# Designing a minibinder for an Amycolatopsis thioesterase family protein

A site built largely from beta strands poses a mixed chemical problem: backbone groups need hydrogen-bond partners, greasy side chains need cover, and nearby charges need water or countercharges. Here a 65-residue minibinder meets such a site on a thioesterase family protein from Amycolatopsis.

Target sequence: MVIPVRTVIYTVTEKDSVRAIELSPEFCRHKPAVMASARLVAVCEWPCMEQLREGLGPHQCSLGVFQHLRHTGPIPIGARIALAARCVSRSGPYSEWEVEVHDGFELVGSAHLGFVVVDQAEFERRRLHGKHPAEARSPVAGQDHEDVRSIVGLGI

Starting binder: GSKSKYSVLYVVDLPIKDGKLEVTIREIDPDDPITKEELELIAKLLKAIGLTEMYEKLVEFIEKY

Here is the predicted structure of the unmutated complex.
């Protein structure tokens, strides 16, 4: 049986480097200039989230619930990588995805990812409201301080 | 290519339409069309992960590209 696949081409830039992480200076001295694993996870989530977004209702968003990455090859800054994303399981609002990554020389990563689709206002009320600092609150549940869809392309 | 201001450059789908595999391309930057070399990178990936029917369809598409 043939199932559909979404593939994407992504260019790795300085923003993706392990050296761009704001941690102790030893990161820069003790690591080569390669793509950070955390950035590879975010990039793997993008084709999945983009495909989920196409099916969302006006009040819904998708959120990452787990990410399992195997980062098996180094990816230098400036590399062009291909990703192939497949939805492998779907149960109600929950879905699981597999993503494989190739840099033109070898497979460099694979990810198994889980996402849930929620009503955004309900999620903010039930799971998030009691965790916000009081300074960020508004009469409409922090809507002007929260923009999950615009900044969270990192798996939320 | 590399001159785009976007990090994701191309989306290439292999959908099933009327029981057949197709290839569809969406360029994120319309001024930066996908190259044959970029399509060949996707083909390497499909081959490496054992998606043989999709690999063969993409290779056929590339030959006409």

All structures and outcomes are computed, and none is confirmed by experiment. Each design edits the reference, the best binder so far, and its edits carry forward only if it improves on that reference.

## L45Q and M54F

Problem: How does binding shift, if at all, with L45Q and M54F?

Solution: Predicted binding shifts downward. In helix 1, Gln45 adds hydrogen bonds to the target backbone at Ala82 and Glu100, but these may not repay burying an amide where leucine sat. In helix 2, Phe54 trades target Ile3 for Val2, so either edit could be responsible.

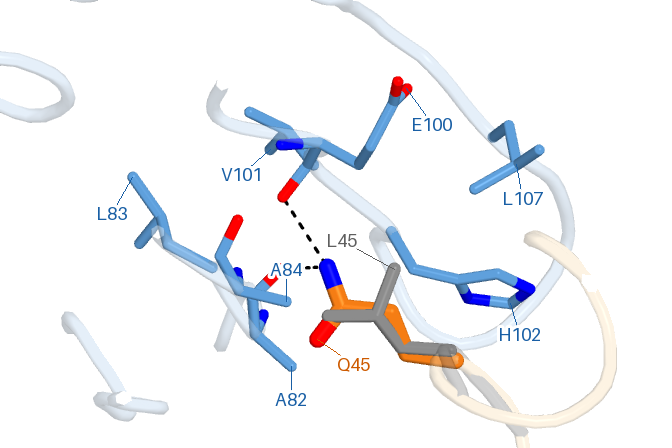
L45Q near target Ala82, Glu100 and His102, with the old side chain gray, the new orange and target residues blue. In every panel, a dashed line is a polar contact in that particular model; the description keeps to bonds found in a majority of the models.

## V8A and L41D

Problem: Is binding better after V8A and L41D, or not?

Solution: It is predicted to be worse. The binder's loop residue 8 loses target Val8 and Tyr10. In helix 1, Asp41 gives up leucine's packing for a salt bridge to target Arg80, while binder Glu38 loses its own. Reduced nonpolar contact is a plausible cause.

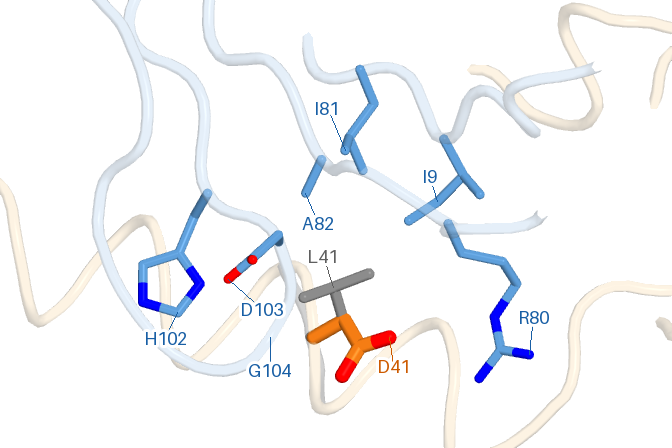
L41D beside target Ile9, Arg80 and Ala82.

## V12S and K44E

Problem: What do V12S and K44E do to affinity?

Solution: They lower predicted affinity. In strand 1, Ser12 loses valine's backbone pairing with target Thr7. In helix 1, Glu44 loses lysine's hydrogen bond to the backbone of target Gly104, which a carboxylate cannot donate. The binder also shifts position.

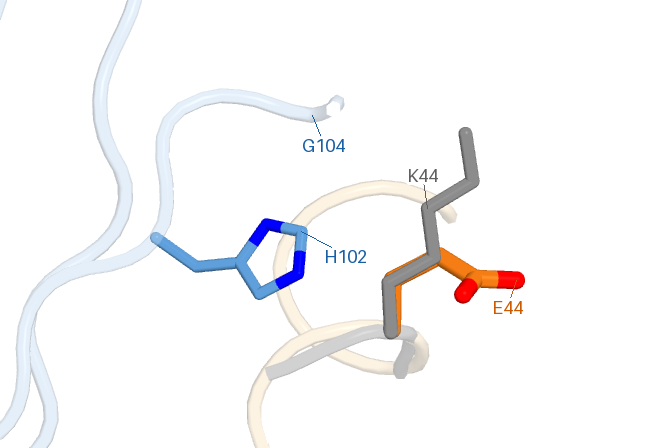
K44E beside target His102 and Gly104.

## V8I

Problem: Does V8I alter the binder's hold on the target?

Solution: No, the modelled hold is about the same. Isoleucine touches target Val8, Tyr10 and Trp46 just as valine does, so its extra carbon apparently adds little.

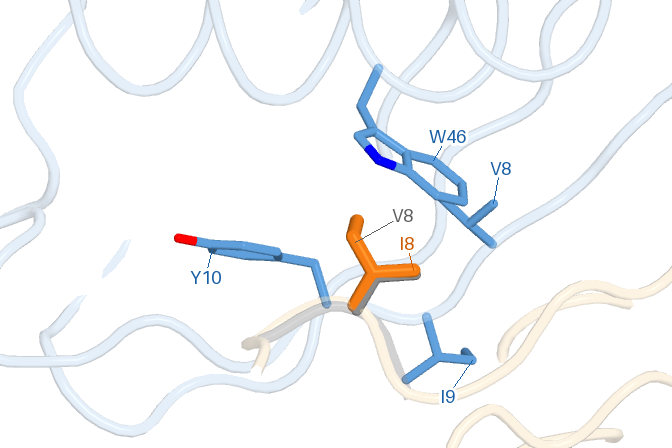
V8I beside target Val8, Tyr10 and Trp46.

## E38D and L45A

Problem: Suppose E38D and L45A are swapped in. Is that an upgrade?

Solution: No, the prediction is more of a wash. In helix 1, Asp38 keeps the salt bridge to target Arg80 and meets Ile9, while Ala45 retains only target His102. Leucine's broader packing may be dispensable, unless Asp38 compensates.

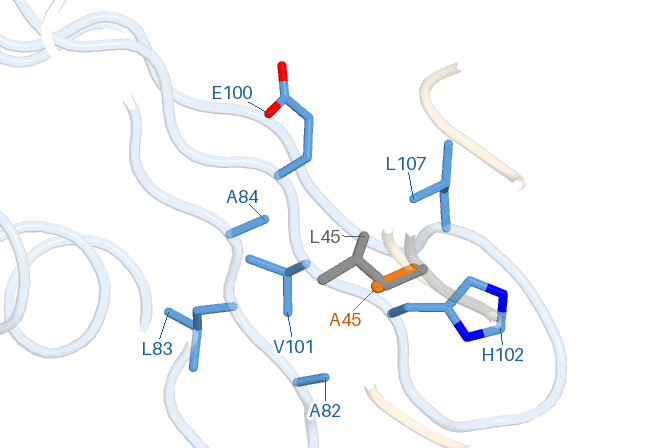
L45A facing target Ala82, Ala84 and His102.

## L14V and L46E

Problem: Is the design with L14V and L46E better, worse or tied?

Solution: Worse, by prediction. In strand 1, Val14 loses the backbone hydrogen bond to target Val5. Helix 1 position 46 only grazes target Thr7 before and after. Weaker strand pairing may matter, though the new charge could also unsettle the binder's fold.

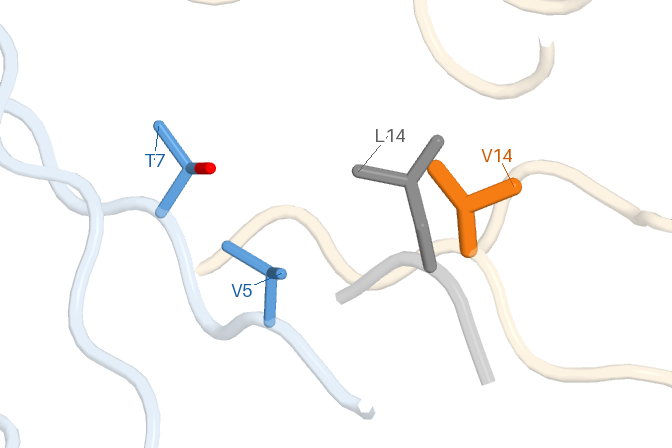
L14V near target Val5 and Thr7.

## L45F

Problem: Which way, if any, does L45F shift binding?

Solution: Predicted binding shifts sharply downward. Phe45 additionally reaches target Val101 and Leu107, but binder Leu41 loses target Ile9, Ile81 and Ala82. The bulky ring probably props the helix away from the sheet.

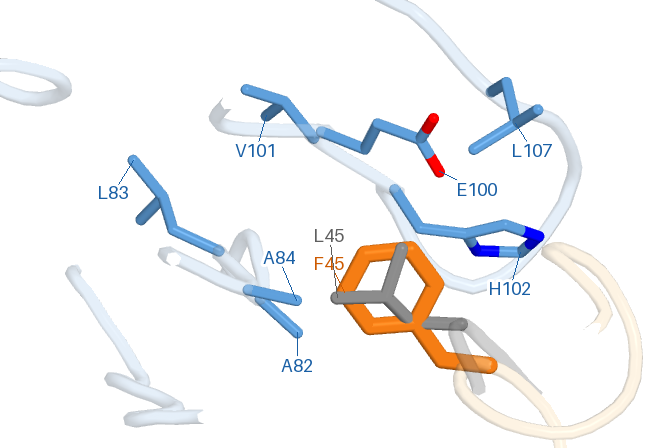
L45F among target Ala82, Val101, His102 and Leu107.

## L14K and L51M

Problem: Is binding better after L14K and L51M, or not?

Solution: It is computed to be worse. The binder's loop residue Met51 keeps target Arg86 and adds Val5, but Lys14 loses its backbone pairing. The binder moves, and its Ser7 lets go of the target, suggesting disruption along the strand.

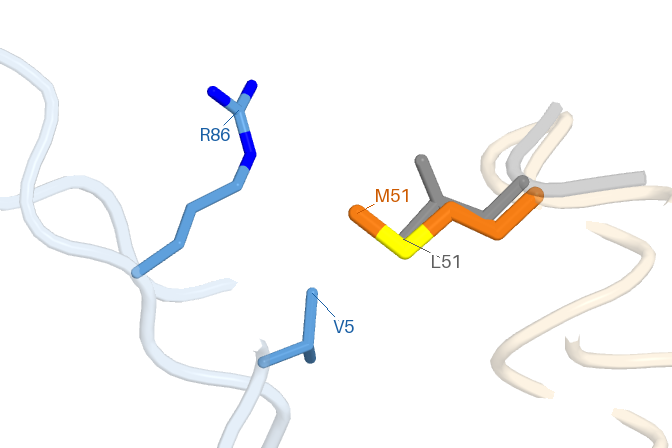
L51M beside target Val5 and Arg86.

## L9Q and Y10H

Problem: What do L9Q and Y10H do to affinity?

Solution: They raise predicted affinity, and this design becomes the reference. Both strand 1 positions keep their backbone bonds to target Ile9, and Gln9 now rests against target Ile9 and Thr11. More polar side chains may suit this edge, but neither edit can claim the gain alone.

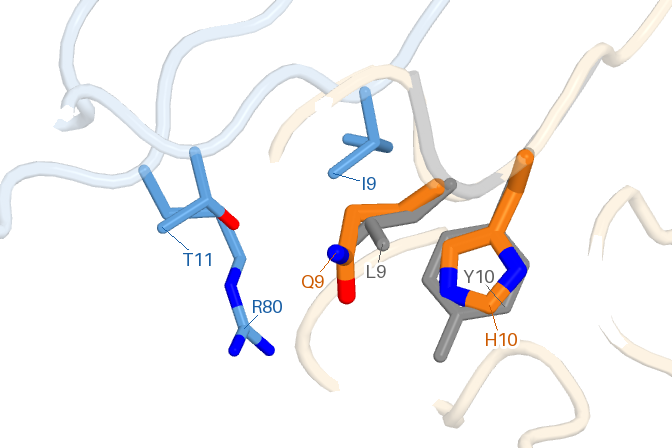
L9Q and Y10H near target Ile9, Thr11 and Arg80.

## S7Y and I49Y

Problem: Do S7Y and I49Y alter the binder's hold?

Solution: Yes, the predicted hold is reduced. In the loop, Tyr7 loses the backbone bond to target Thr11. In helix 1, Tyr49 gains hydrogen bonds to target Arg86 and Glu98 but leaves Leu107. The new bonds apparently fail to cover the losses.

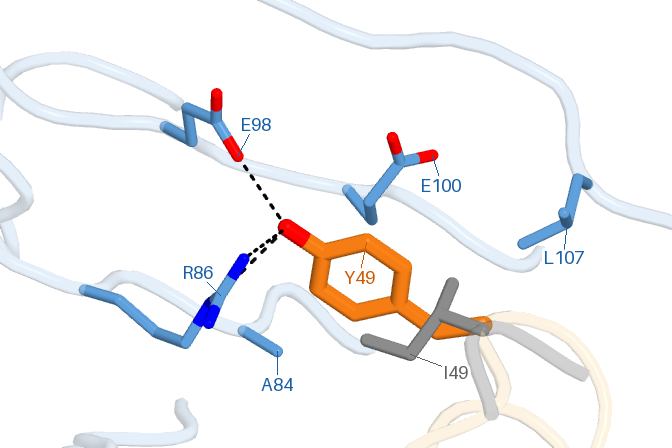
I49Y among target Arg86, Glu98 and Leu107.

## Q9W and K44S

Problem: Would swapping in Q9W and K44S be an upgrade?

Solution: No, modelled binding is about level. Trp9 exchanges backbone pairing with target Ile9 for contact with target Val8, Tyr10, Val43 and Trp46, while the short Ser44 loses target Gly104. New hydrophobic burial may balance the lost hydrogen bonds.

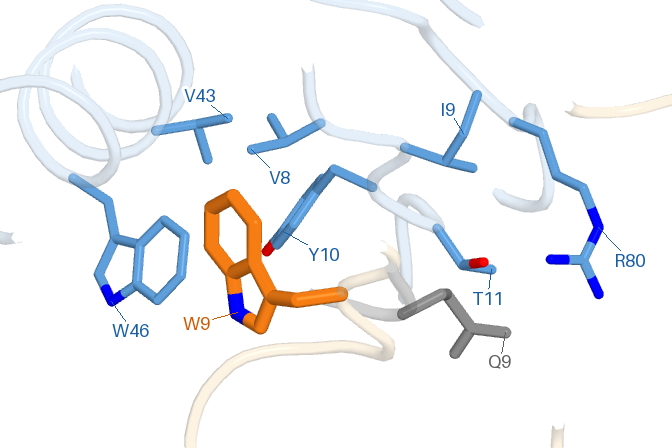
Q9W near target Val8, Tyr10, Val43 and Trp46.

## H10F

Problem: Is H10F better, worse or tied?

Solution: Worse, in the prediction. Phe10 keeps histidine's contacts with target Ile9, so these do not explain the drop. The effect may be indirect: binder Gln9 and Glu38 lose packing, although Gln9 gains a hydrogen bond.

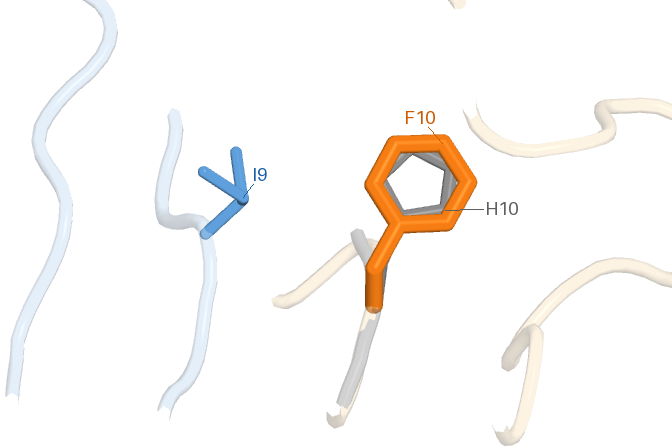
H10F beside target Ile9.

## V12Y and K44S

Problem: How does binding shift, if at all, with V12Y and K44S?

Solution: Predicted binding falls steeply. Tyr12 loses the backbone bonds to target Thr7, and Ser44 again loses target Gly104. Since K44S is tolerated alongside Q9W, the bulky tyrosine is the likelier cause.

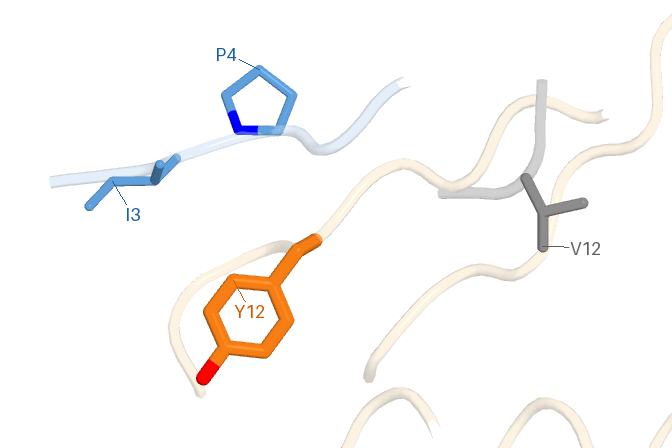
V12Y near target Ile3 and Pro4, with the old binder laid onto the new pose.

## V12N and L45Q

Problem: Is binding better after V12N and L45Q, or not?

Solution: It is predicted to be far worse. The binder cannot be placed reliably, so its new contacts are unknown. In the reference, Val12 pairs with target Thr7 and Leu45 covers target Ala82 to Ala84, and polar replacements may disturb both regions.

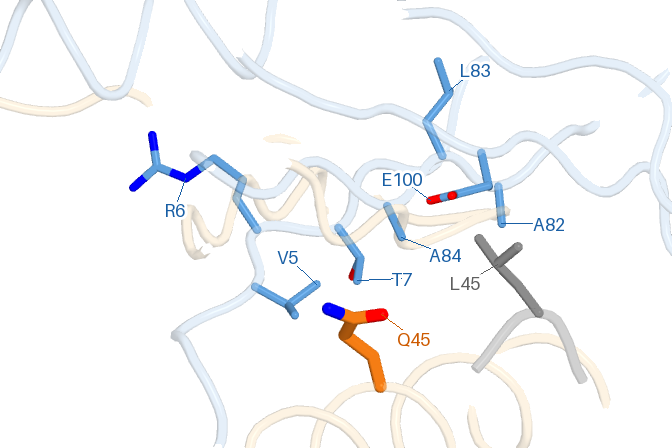
L45Q near target Ala82, Ala84 and Glu100, with the variant laid onto the earlier design's pose.

## R26Y and L41W

Problem: What do R26Y and L41W do to affinity?

Solution: They raise computed affinity, making this design the reference. Trp41 keeps leucine's contacts, extends to target Arg80, Asp103 and Gly104, and hydrogen-bonds to target His102. In a binder loop, Tyr26 removes a positive charge near target Arg6. Broader packing and reduced repulsion may both contribute.

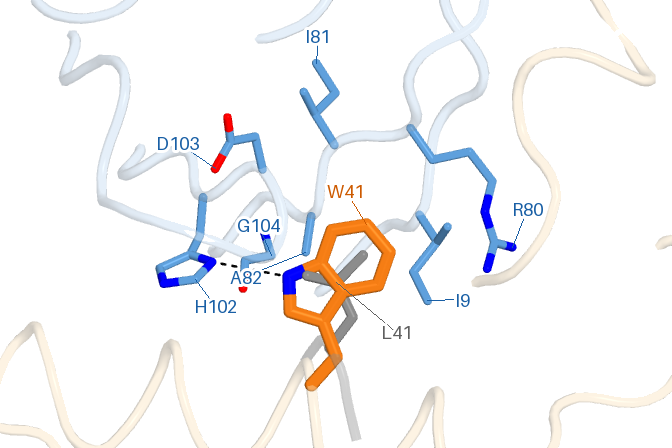
L41W among target Ile9, Arg80, His102 and Gly104.

## W41N

Problem: Does W41N alter the binder's hold?

Solution: Yes, the modelled hold is greatly reduced. Asn41 merely brushes target Ala82 and Gly104, losing tryptophan's broad packing and its bond to target His102. This patch appears to reward a large ring.

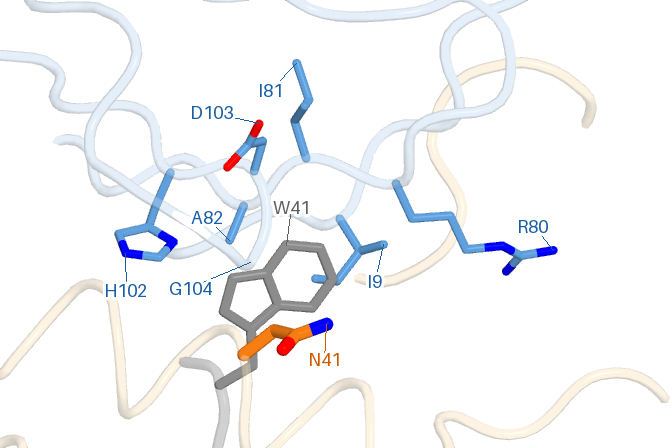
W41N facing target Ala82, His102 and Gly104.

## A48I

Problem: Suppose A48I is swapped in. Is that an upgrade?

Solution: No, it is a predicted downgrade. This helix 1 position touches target Leu107 either way, but binder Ile49 now loses that residue and binder Leu45 loses target Glu100. The branched side chain may crowd its neighbours.

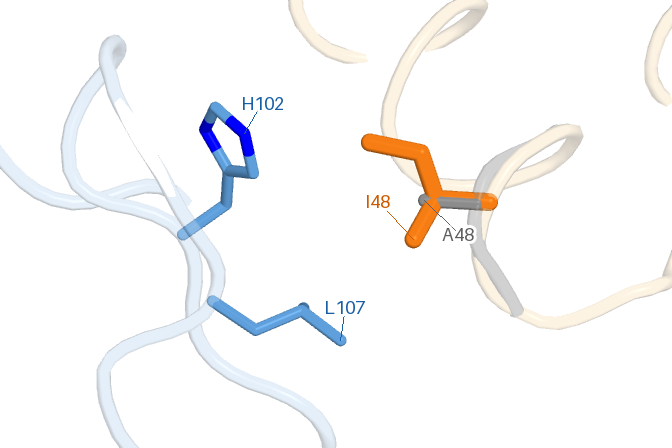
A48I beside target His102 and Leu107.

## V12Y and E38L

Problem: Is the design with V12Y and E38L better, worse or tied?

Solution: Far worse, by prediction, with no trustworthy model of the complex. Leu38 cannot form glutamate's salt bridge to target Arg80, and Tyr12 may again disrupt pairing with target Thr7.

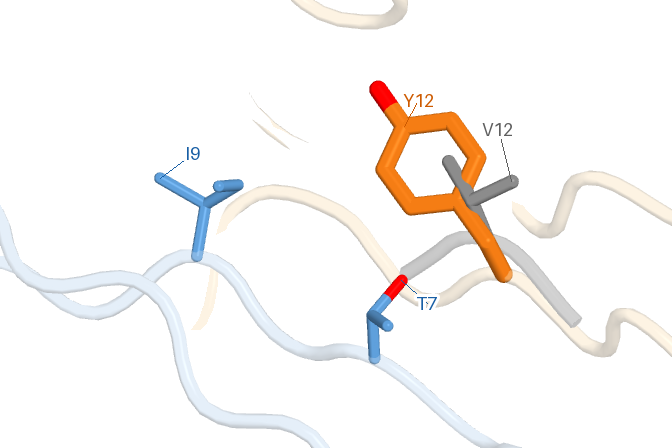
V12Y near target Thr7 and Ile9.

## P15V

Problem: Which way, if any, does P15V shift binding?

Solution: Predicted binding shifts upward, and this design becomes the reference. In strand 1, Val15 touches target Pro4 as proline does, while binder Tyr26 gains a hydrogen bond to target Arg6. Valine's preference for strands may help, though the contacts change little.

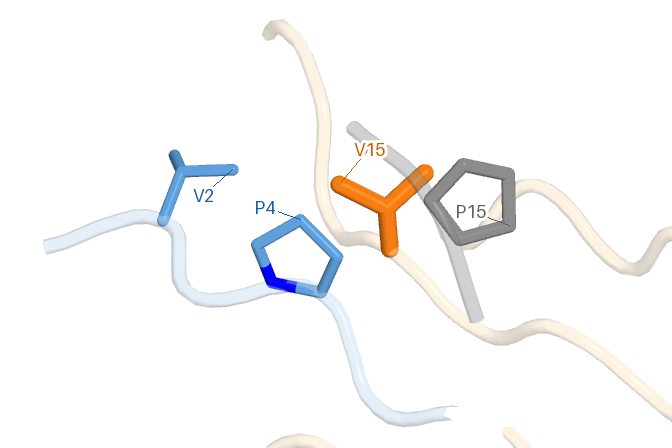
P15V beside target Val2 and Pro4.

## What the target wants from a binder

The best design carries L9Q, Y10H, P15V, R26Y and L41W. It is predicted to bind far better than the start, with a confidently modelled interface.

Final binder: GSKSKYSVQHVVDLVIKDGKLEVTIYEIDPDDPITKEELEWIAKLLKAIGLTEMYEKLVEFIEKY

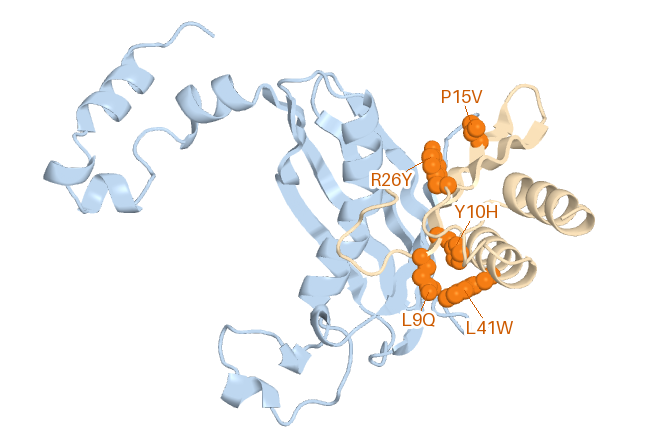
The final complex, with the target pale blue, the binder pale orange and side chains that differ from the start as orange spheres.

The predictions favor a binder strand whose backbone at positions 9, 10, 12 and 14 pairs with target Ile9, Thr7 and Val5. They favor polar Gln9 and His10 together, followed by aliphatic Val12, Leu14 and Val15. Every design replacing Val12 fares worse, although each includes another edit.

On helix 1, they favor a large aromatic Trp41, an acidic residue at 38 facing target Arg80, a modest aliphatic side chain at 45 and a small Ala48. Neutral Tyr26 may suit target Arg6 better than another positive charge does.

They disfavor small polar residues at binder position 41, phenylalanine at 10 or 45, and added bulk at 48. Extra local contacts often fail to improve predicted binding when neighbouring packing or backbone pairing is lost.